A binder at this site faced a mixed chemical problem: the target presented a strand with backbone groups available for hydrogen bonding, aliphatic side chains that water solvates poorly, and charged residues close to both. The target was a CheW-like domain-containing protein from Verrucomicrobiota, possibly represented here by a single domain.

Target sequence: MKHRQFITFFIGDDLFGVDILLVREINRNFEVTPVDRAPSFVHGLLNLRGQIVTVINLALRLGLESKSPSSKTCSIIFKTNKDLSALQIEDFSQETSPDLVGLLVDKVGDVLIFDEEDIDHMPILSERIGSKFVNGVIKLNDRLLVTLNVSALFEFN

The starting design, an 86-residue minibinder: LPFDNDLDIDIGKSSVVIVKYGGKTFSAYVKRLSKNLVMIKIVEDETGEELTILIYYFNNNDEDSKRKTKEQIIKDVKEVIEEYVQ

The predicted pose of the binder on its target:
Amino acid sequence: MKHRQFITFFIGDDLFGVDILLVREINRNFEVTPVDRAPSFVHGLLNLRGQIVTVINLALRLGLESKSPSSKTCSIIFKTNKDLSALQIEDFSQETSPDLVGLLVDKVGDVLIFDEEDIDHMPILSERIGSKFVNGVIKLNDRLLVTLNVSALFEFN
Amino acid sequence: LPFDNDLDIDIGKSSVVIVKYGGKTFSAYVKRLSKNLVMIKIVEDETGEELTILIYYFNNNDEDSKRKTKEQIIKDVKEVIEEYVQ
């Protein structure tokens, strides 16, 4: 029996999540340095207390509508692949990125706990969201929680 | 010392560490998410403004891991608060 914990967050009314073990920090600072000639979904470079984090706009990465920032807008900052390896987490093979990266989201949600069996790893492809970005779907009482493939989100060039 | 016992609270329980800096009061809410995982939410008390959420993984069976994690938490919380006040 394995329990999974997800930090959840919103794009509009759509609920997404990632394994909380992948997350380093959730930060509300919007000030970024623009990156010339980057893909349109690259929000910019965040200076996180002396470390440079590449932040992407999750809505745009998923092909969804992007809202103007509000007081609830935040960045989900991930541990690097090196950070995760150094933690030596038992039975853990998920990856993020070799670099410090983050997702700009509309609003952070709750941390939710699920049994591994509750995760549908073969979800029906959404016309709005590419299947390569989705690890699975979890049915909640009033909506679906779409779990994201973090490493796929940051594979671009 | 702040956060000394906060990695030892029961799973699912919370504690709070109060930090006063720059004429302001902050609450660092610590929640034990699992045996090896804590989440810290930093709030400016007067306004209720949420500054940052920090997430720490540590080996609960390794006292050096716990000690290093406490030191990192103290450092990070102070830096977040100092940056906010500036």
């Amino acid at each position: 029996m394995k329990h999974r914990q997800f930090i959840t967050f919103f794009i509009g009314d759509d609920l997404f999540g990632v394994d909380i073990l992948l997350v380093r920090e959730i930060n509300r600072n919007f000030e970024v340095t623009p990156v010339d000639r980057a893909p349109s979904f690259v929000h910019g470079l965040l200076n996180l207390r002396g470390q440079i984090v590449t932040v992407i706009n999750l809505a745009l990465r998923l092909g969804l509508e992007s809202k103007s920032p509000s007081s609830k807008t935040c960045s989900i900052i991930f541990k690097t692949n090196k950070d995760l390896s150094a933690l030596q987490i038992e039975d853990f093979s998920q990856e993020t990125s070799p670099d410090l990266v983050g997702l700009l989201v509309d609003k952070v949600g709750d941390v939710l706990i699920f049994d591994e069996e509750d995760i549908d790893h073969m979800p029906i492809l959404s016309e709005r969201i590419g299947s390569k970005f989705v690890n699975g779907v979890i049915k909640l009482n009033d909506r679906l929680l779409v779990t994201l493939n973090v490493s796929a989100l940051f594979e671009f060039n | 010392l702040p956060f000394d016992n906060d990695l030892d609270i029961d799973i699912g329980k919370s504690s709070v560490v109060i930090v006063k800096y720059g004429g302001k009061t902050f609450s660092a809410y610590v929640k034990r998410l699992s045996k090896n995982l804590v989440m810290i939410k930093i709030v400016e008390d007067e306004t209720g403004e949420e500054l940052t959420i920090l997430i720490y993984y540590f080996n609960n069976n390794d006292e050096d891991s716990k000690r290093k994690t406490k030191e990192q938490i103290i450092k990070d919380v102070k830096e977040v608060i100092e940056e906010y006040v500036q």

The binder's fourth strand paired with the target strand, its I53 and I55 forming backbone hydrogen bonds with target I26 and R24, respectively. Its first helix lay against target R49. All structures were predicted, and every effect on binding was computed from a model's assessment of the interface, not measured. Each candidate was made from, and compared with, the best design so far, termed the incumbent.

## Candidate 1: N61D and E79A

Together, N61D and E79A were predicted to be advantageous. Binder loop residue 61 had no persistent target contact in either form, while alanine at helix position 79 replaced a salt bridge to target R49 with a marginal contact. These contacts did not explain the gain. Both mutations were carried forward.

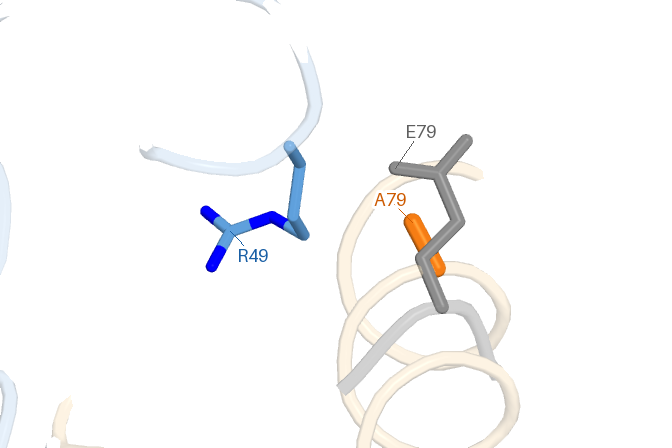
Binder mutation E79A beside target R49, with the old side chain in gray, the new one in orange and the target residue in blue. In every panel, a dashed line is a polar contact in that particular model; the discussion ignores those that don't recur across predictions.

## Candidate 2: L33F and E83L

With L33F and E83L, predicted affinity was much lower. On the binder's second strand, F33 reached target V111, but the backbone hydrogen bond from position 33 to target Q5 disappeared. Binder L83 settled against target R49, and binder L37 gained contact with target I20. The added packing apparently did not compensate, and the incumbent was retained.

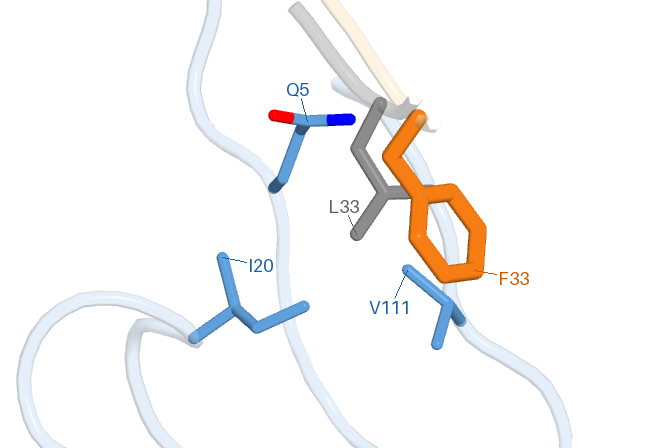
Binder mutation L33F with target Q5, I20 and V111.

## Candidate 3: T52I and A79E

The combination of T52I and A79E was predicted to be tolerated, with no clear change. Binder I52 rested against target E25 and N27, which threonine had only grazed, and E79 restored the salt bridge to target R49. The closer contacts brought no net benefit, and neither mutation was kept.

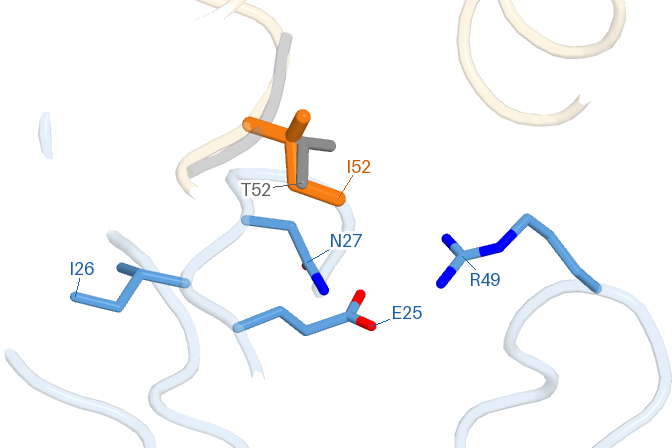
Binder mutation T52I with target E25, I26, N27 and R49.

## Candidate 4: V80W

V80W was computed to be strongly unfavorable. Valine on the binder helix had fitted against target R49, whereas tryptophan only skimmed target E25, N27 and R49. Binder T52 gained a hydrogen bond to target N27, but binder L33 lost its bond to target Q5, suggesting that the bulky indole shifted the binder. Valine was retained.

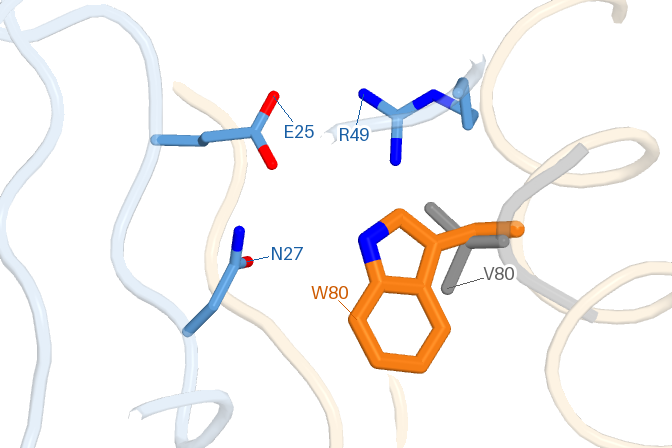
Binder mutation V80W near target E25, N27 and R49.

## Candidate 5: L54F

Predicted affinity was higher with L54F. Leucine on the binder's fourth strand had contacted target E25; phenylalanine preserved that contact and also reached target R49. A flat aromatic ring can lie against the methylene groups of long charged side chains or an arginine's guanidinium group, which plausibly accounted for the gain. This candidate became the incumbent.

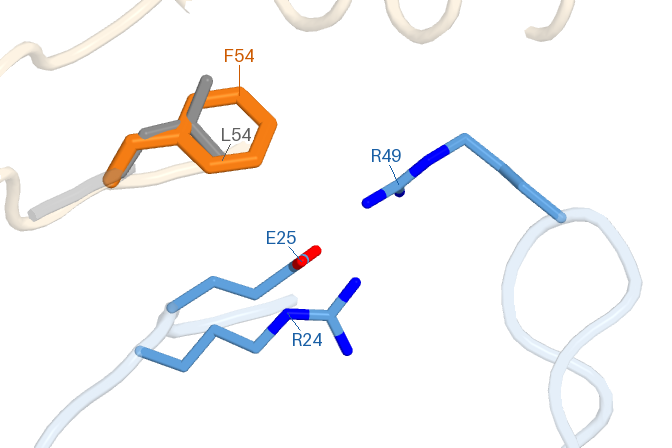
Binder mutation L54F with target R24, E25 and R49.

## Candidate 6: A79E

The reversion A79E was computed to be neutral. Alanine and glutamate both made only glancing contact with target R49, and this time no salt bridge formed. An acid at binder position 79 appeared dispensable in this background, and alanine stayed.

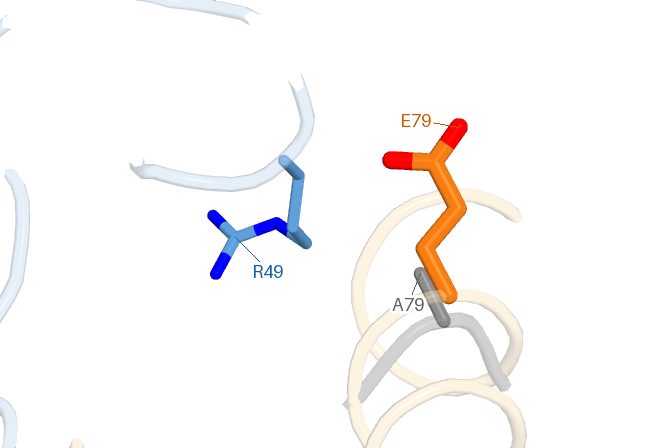
Binder mutation A79E beside target R49.

## Candidate 7: E50A and I55T

E50A with I55T was predicted to be damaging. Binder A50 kept a backbone hydrogen bond to target R28 but lost the salt bridge, which binder E49 took over. Binder T55 maintained contact with target I20 and pairing with target R24, but exchanged packing against target V23 for a hydrogen bond to its backbone. A polar side chain may have suited this aliphatic patch poorly, although either mutation could have contributed. Neither was kept.

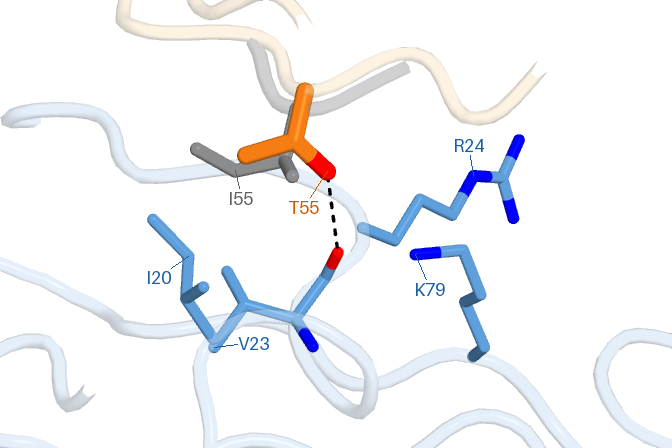
Binder mutation I55T with target I20, V23, R24 and K79.

## Candidate 8: E50P and F54H

Introducing E50P and F54H lowered predicted affinity. Proline, which has neither a charge nor an amide hydrogen, lost the salt bridge and backbone hydrogen bond to target R28. Binder H54 still met target E25 but no longer R49, and binder T52 lost its packing against target E25. The cost could not be divided between the mutations, and the incumbent stood.

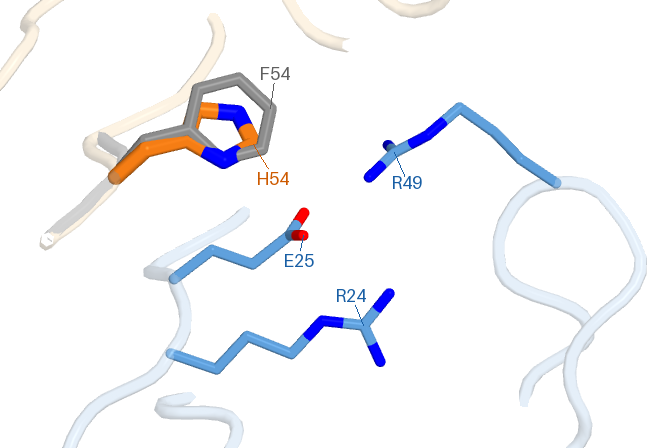
Binder mutation F54H with target R24, E25 and R49.

## Candidate 9: L33F and I53L

L33F paired with I53L was computed to be highly unfavorable. Binder F33 contacted target Q5, V111 and I113, again without the backbone hydrogen bond, while L53 preserved the contacts with target I26. Binder L37 moved from target L21 to I20, and binder I55 gained target I7. The parallel with candidate 2 implicated F33, but that mutation was never tested alone. The pair was discarded.

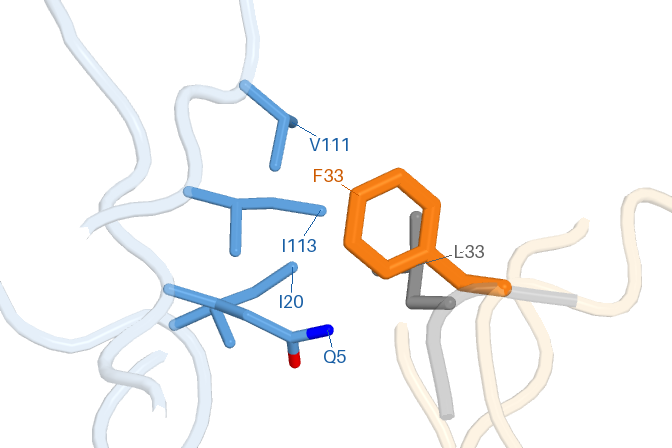
Binder mutation L33F with target Q5, I20, V111 and I113.

## Candidate 10: S14D and T52V

S14D and T52V were jointly computed to be favorable. Binder loop position 14 made no lasting target contact before or after. Binder V52 lay against target E25 as threonine had, and binder M39 lost contact with target V111. Replacing a hydroxyl with a methyl group may have suited the paired strand, but the contacts gave no clear explanation, and the added charge might also have mattered. Both mutations entered the incumbent.

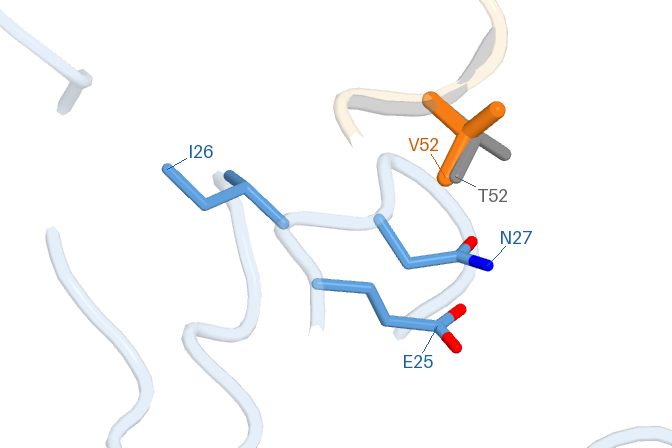
Binder mutation T52V with target E25, I26 and N27.

## Candidate 11: I53F

I53F gave a much lower predicted affinity. Both residues paired with the backbone of target I26 and packed against it, so the contacts left the loss unexplained. The larger ring may have fitted less well than the β-branched isoleucine, which was retained.

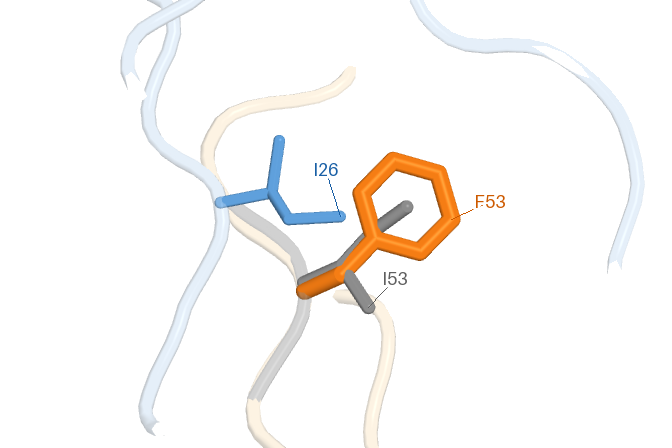
Binder mutation I53F beside target I26.

## Candidate 12: L51R and I53P

The mutations L51R and I53P were predicted to be severely damaging. In the incumbent, L51 lightly touched target I26, N27 and R28, and I53 paired with target I26; the candidate could not be placed reliably on the target. Proline cannot donate a backbone hydrogen bond and may have disrupted strand pairing, though the arginine could also have contributed. Neither was adopted.

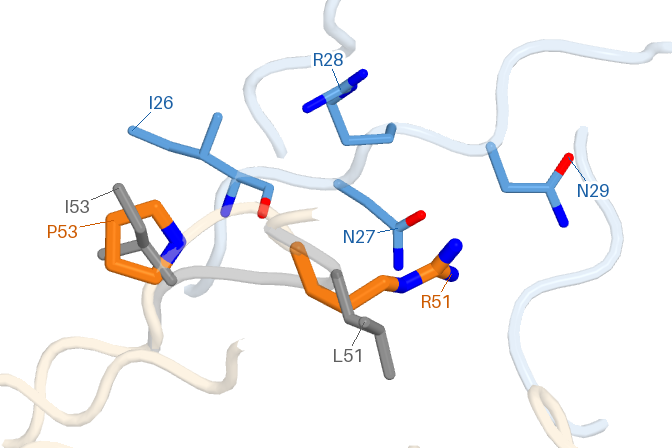
Binder mutations I53P and L51R, laid onto the earlier design's pose, with target I26, N27, R28 and N29.

## Candidate 13: Y57L and E83R

After Y57L and E83R, predicted affinity was far lower. Binder Y57 had nestled against target L21, L87 and I89, while E83 only brushed target N29 and R49. No dependable binding mode emerged for the candidate. Leucine may have been too small to span the hydrophobic patch, and a new arginine may have repelled target R49. The incumbent remained.

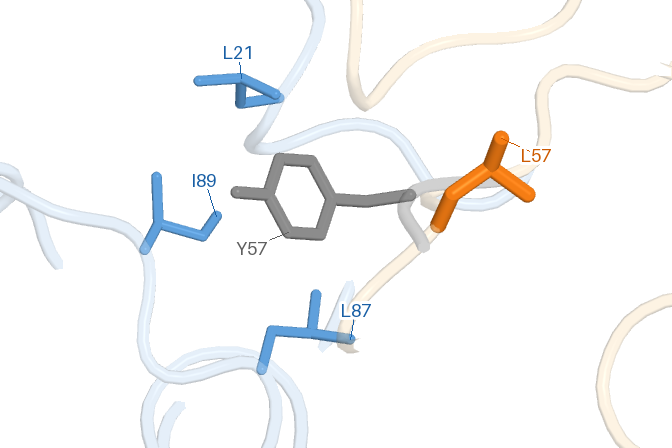
Binder mutation Y57L, superimposed on the earlier design's pose, with target L21, L87 and I89.

## Candidate 14: E83N

E83N left predicted affinity essentially unchanged. The glutamate's faint contacts with target N29 and R49 disappeared with asparagine, suggesting that this binder helix position contributed little to the incumbent's interface. The mutation was not carried forward.

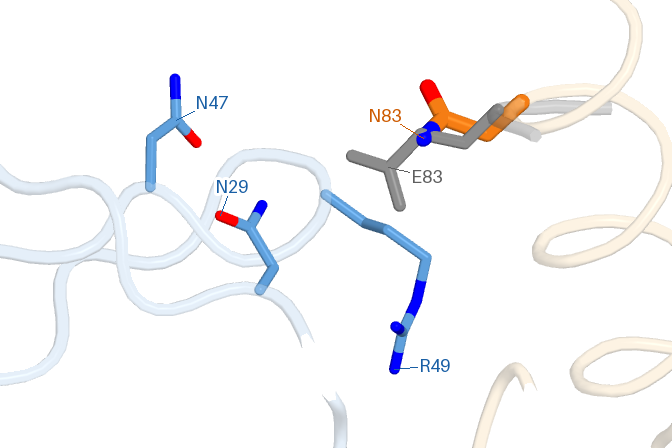
Binder mutation E83N with target N29, N47 and R49.

## Candidate 15: L51Y

On its own, L51Y was computed to be strongly unfavorable. Although binder L51 had only grazed target I26, N27 and R28, its replacement left the binder's placement uncertain. Those light contacts did not explain so large an effect; tyrosine may have crowded the interface or disturbed the binder's own fold. Leucine was kept.

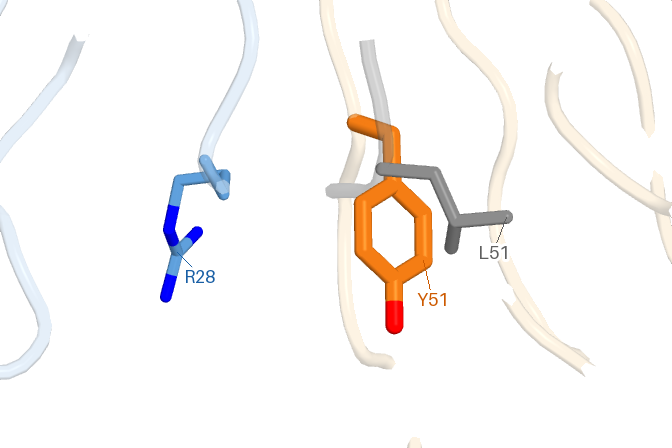
Binder mutation L51Y, laid onto the earlier design's pose, beside target R28.

## Candidate 16: F54W

F54W was predicted to be highly damaging. Tryptophan stayed against target E25 and added a hydrogen bond to it, but lost contact with target R49, while binder I53 ceased to pack against target I26. The larger ring probably disturbed the fit of the paired strands. Phenylalanine remained in place.

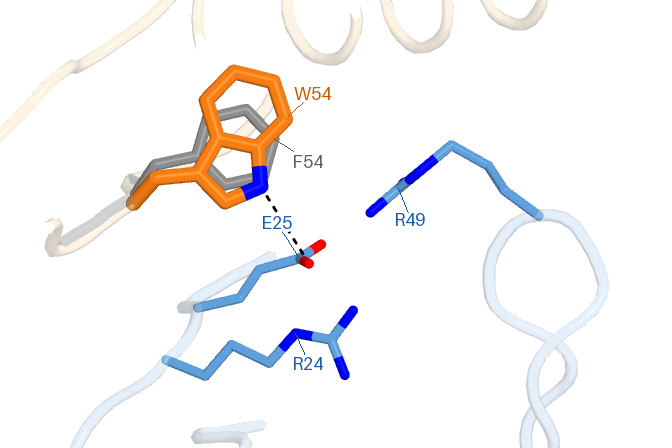
Binder mutation F54W with target R24, E25 and R49.

## Candidate 17: L51Y and A79Q

For L51Y combined with A79Q, predicted affinity was much lower. Both original binder residues had made only marginal contacts, L51 with target I26 through R28 and A79 with target R49, and the modelled complex was too uncertain to define new ones. L51Y alone had sufficed for a large loss, and glutamine did not rescue it. The incumbent was unchanged.

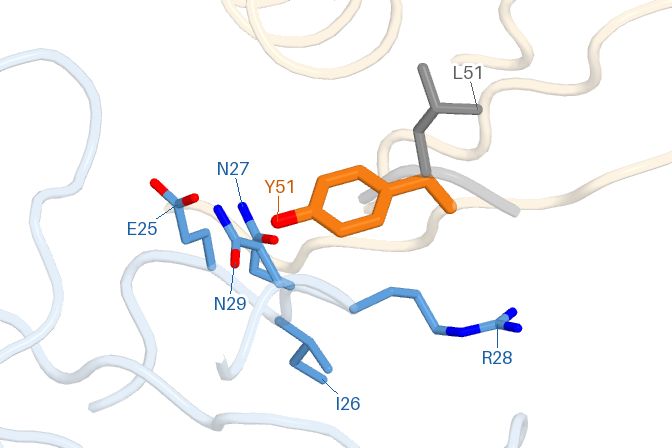
Binder mutation L51Y, superimposed on the earlier design's pose, with target E25, I26, N27, R28 and N29.

## Final design and site preferences

The best design overall was candidate 10, carrying S14D, T52V, L54F, N61D and E79A. Its interface was modelled with confidence, and its predicted affinity was much higher than that of the starting design.

Final sequence: LPFDNDLDIDIGKDSVVIVKYGGKTFSAYVKRLSKNLVMIKIVEDETGEELVIFIYYFNNDDEDSKRKTKEQIIKDVKAVIEEYVQ

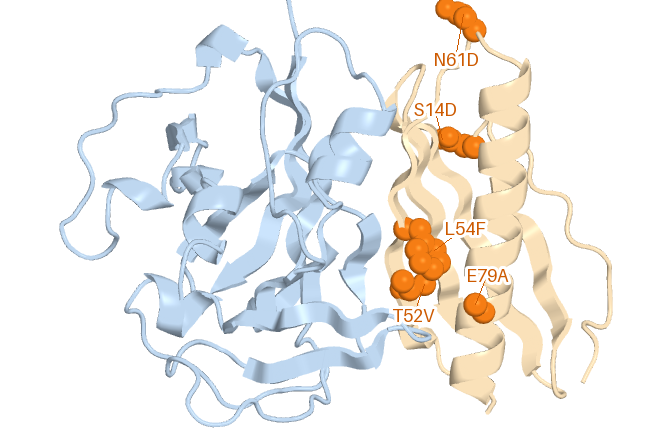
The final complex, with the target in pale blue, the binder in pale orange and side chains that differ from the start as orange spheres.

The predictions favored a binder strand paired with the backbone of target R24 and I26, with isoleucine at binder positions 53 and 55 and tyrosine at 57 covering the target's aliphatic residues. At binder position 54 they preferred phenylalanine, which spanned target E25 and R49, over leucine or tryptophan. Compact hydrophobic residues completed the favored binder surface: L51 and V52 along the strand, L37 against target L21, V80 against target R49, and L33 with its backbone bonded to target Q5. Binder E50, which had engaged target R28, was also retained, whereas acids at binder positions 79 and 83 appeared optional.

The predictions most clearly disfavored added aromatic bulk at binder positions 51, 53 and 80, and an indole at 54. Evidence from paired mutations argued more tentatively against proline in the pairing strand, phenylalanine at 33, histidine at 54, threonine at 55 and leucine at 57. Overall, they favored side chains sized to preserve the backbone hydrogen bonds and close nonpolar fit over those that merely added contacts.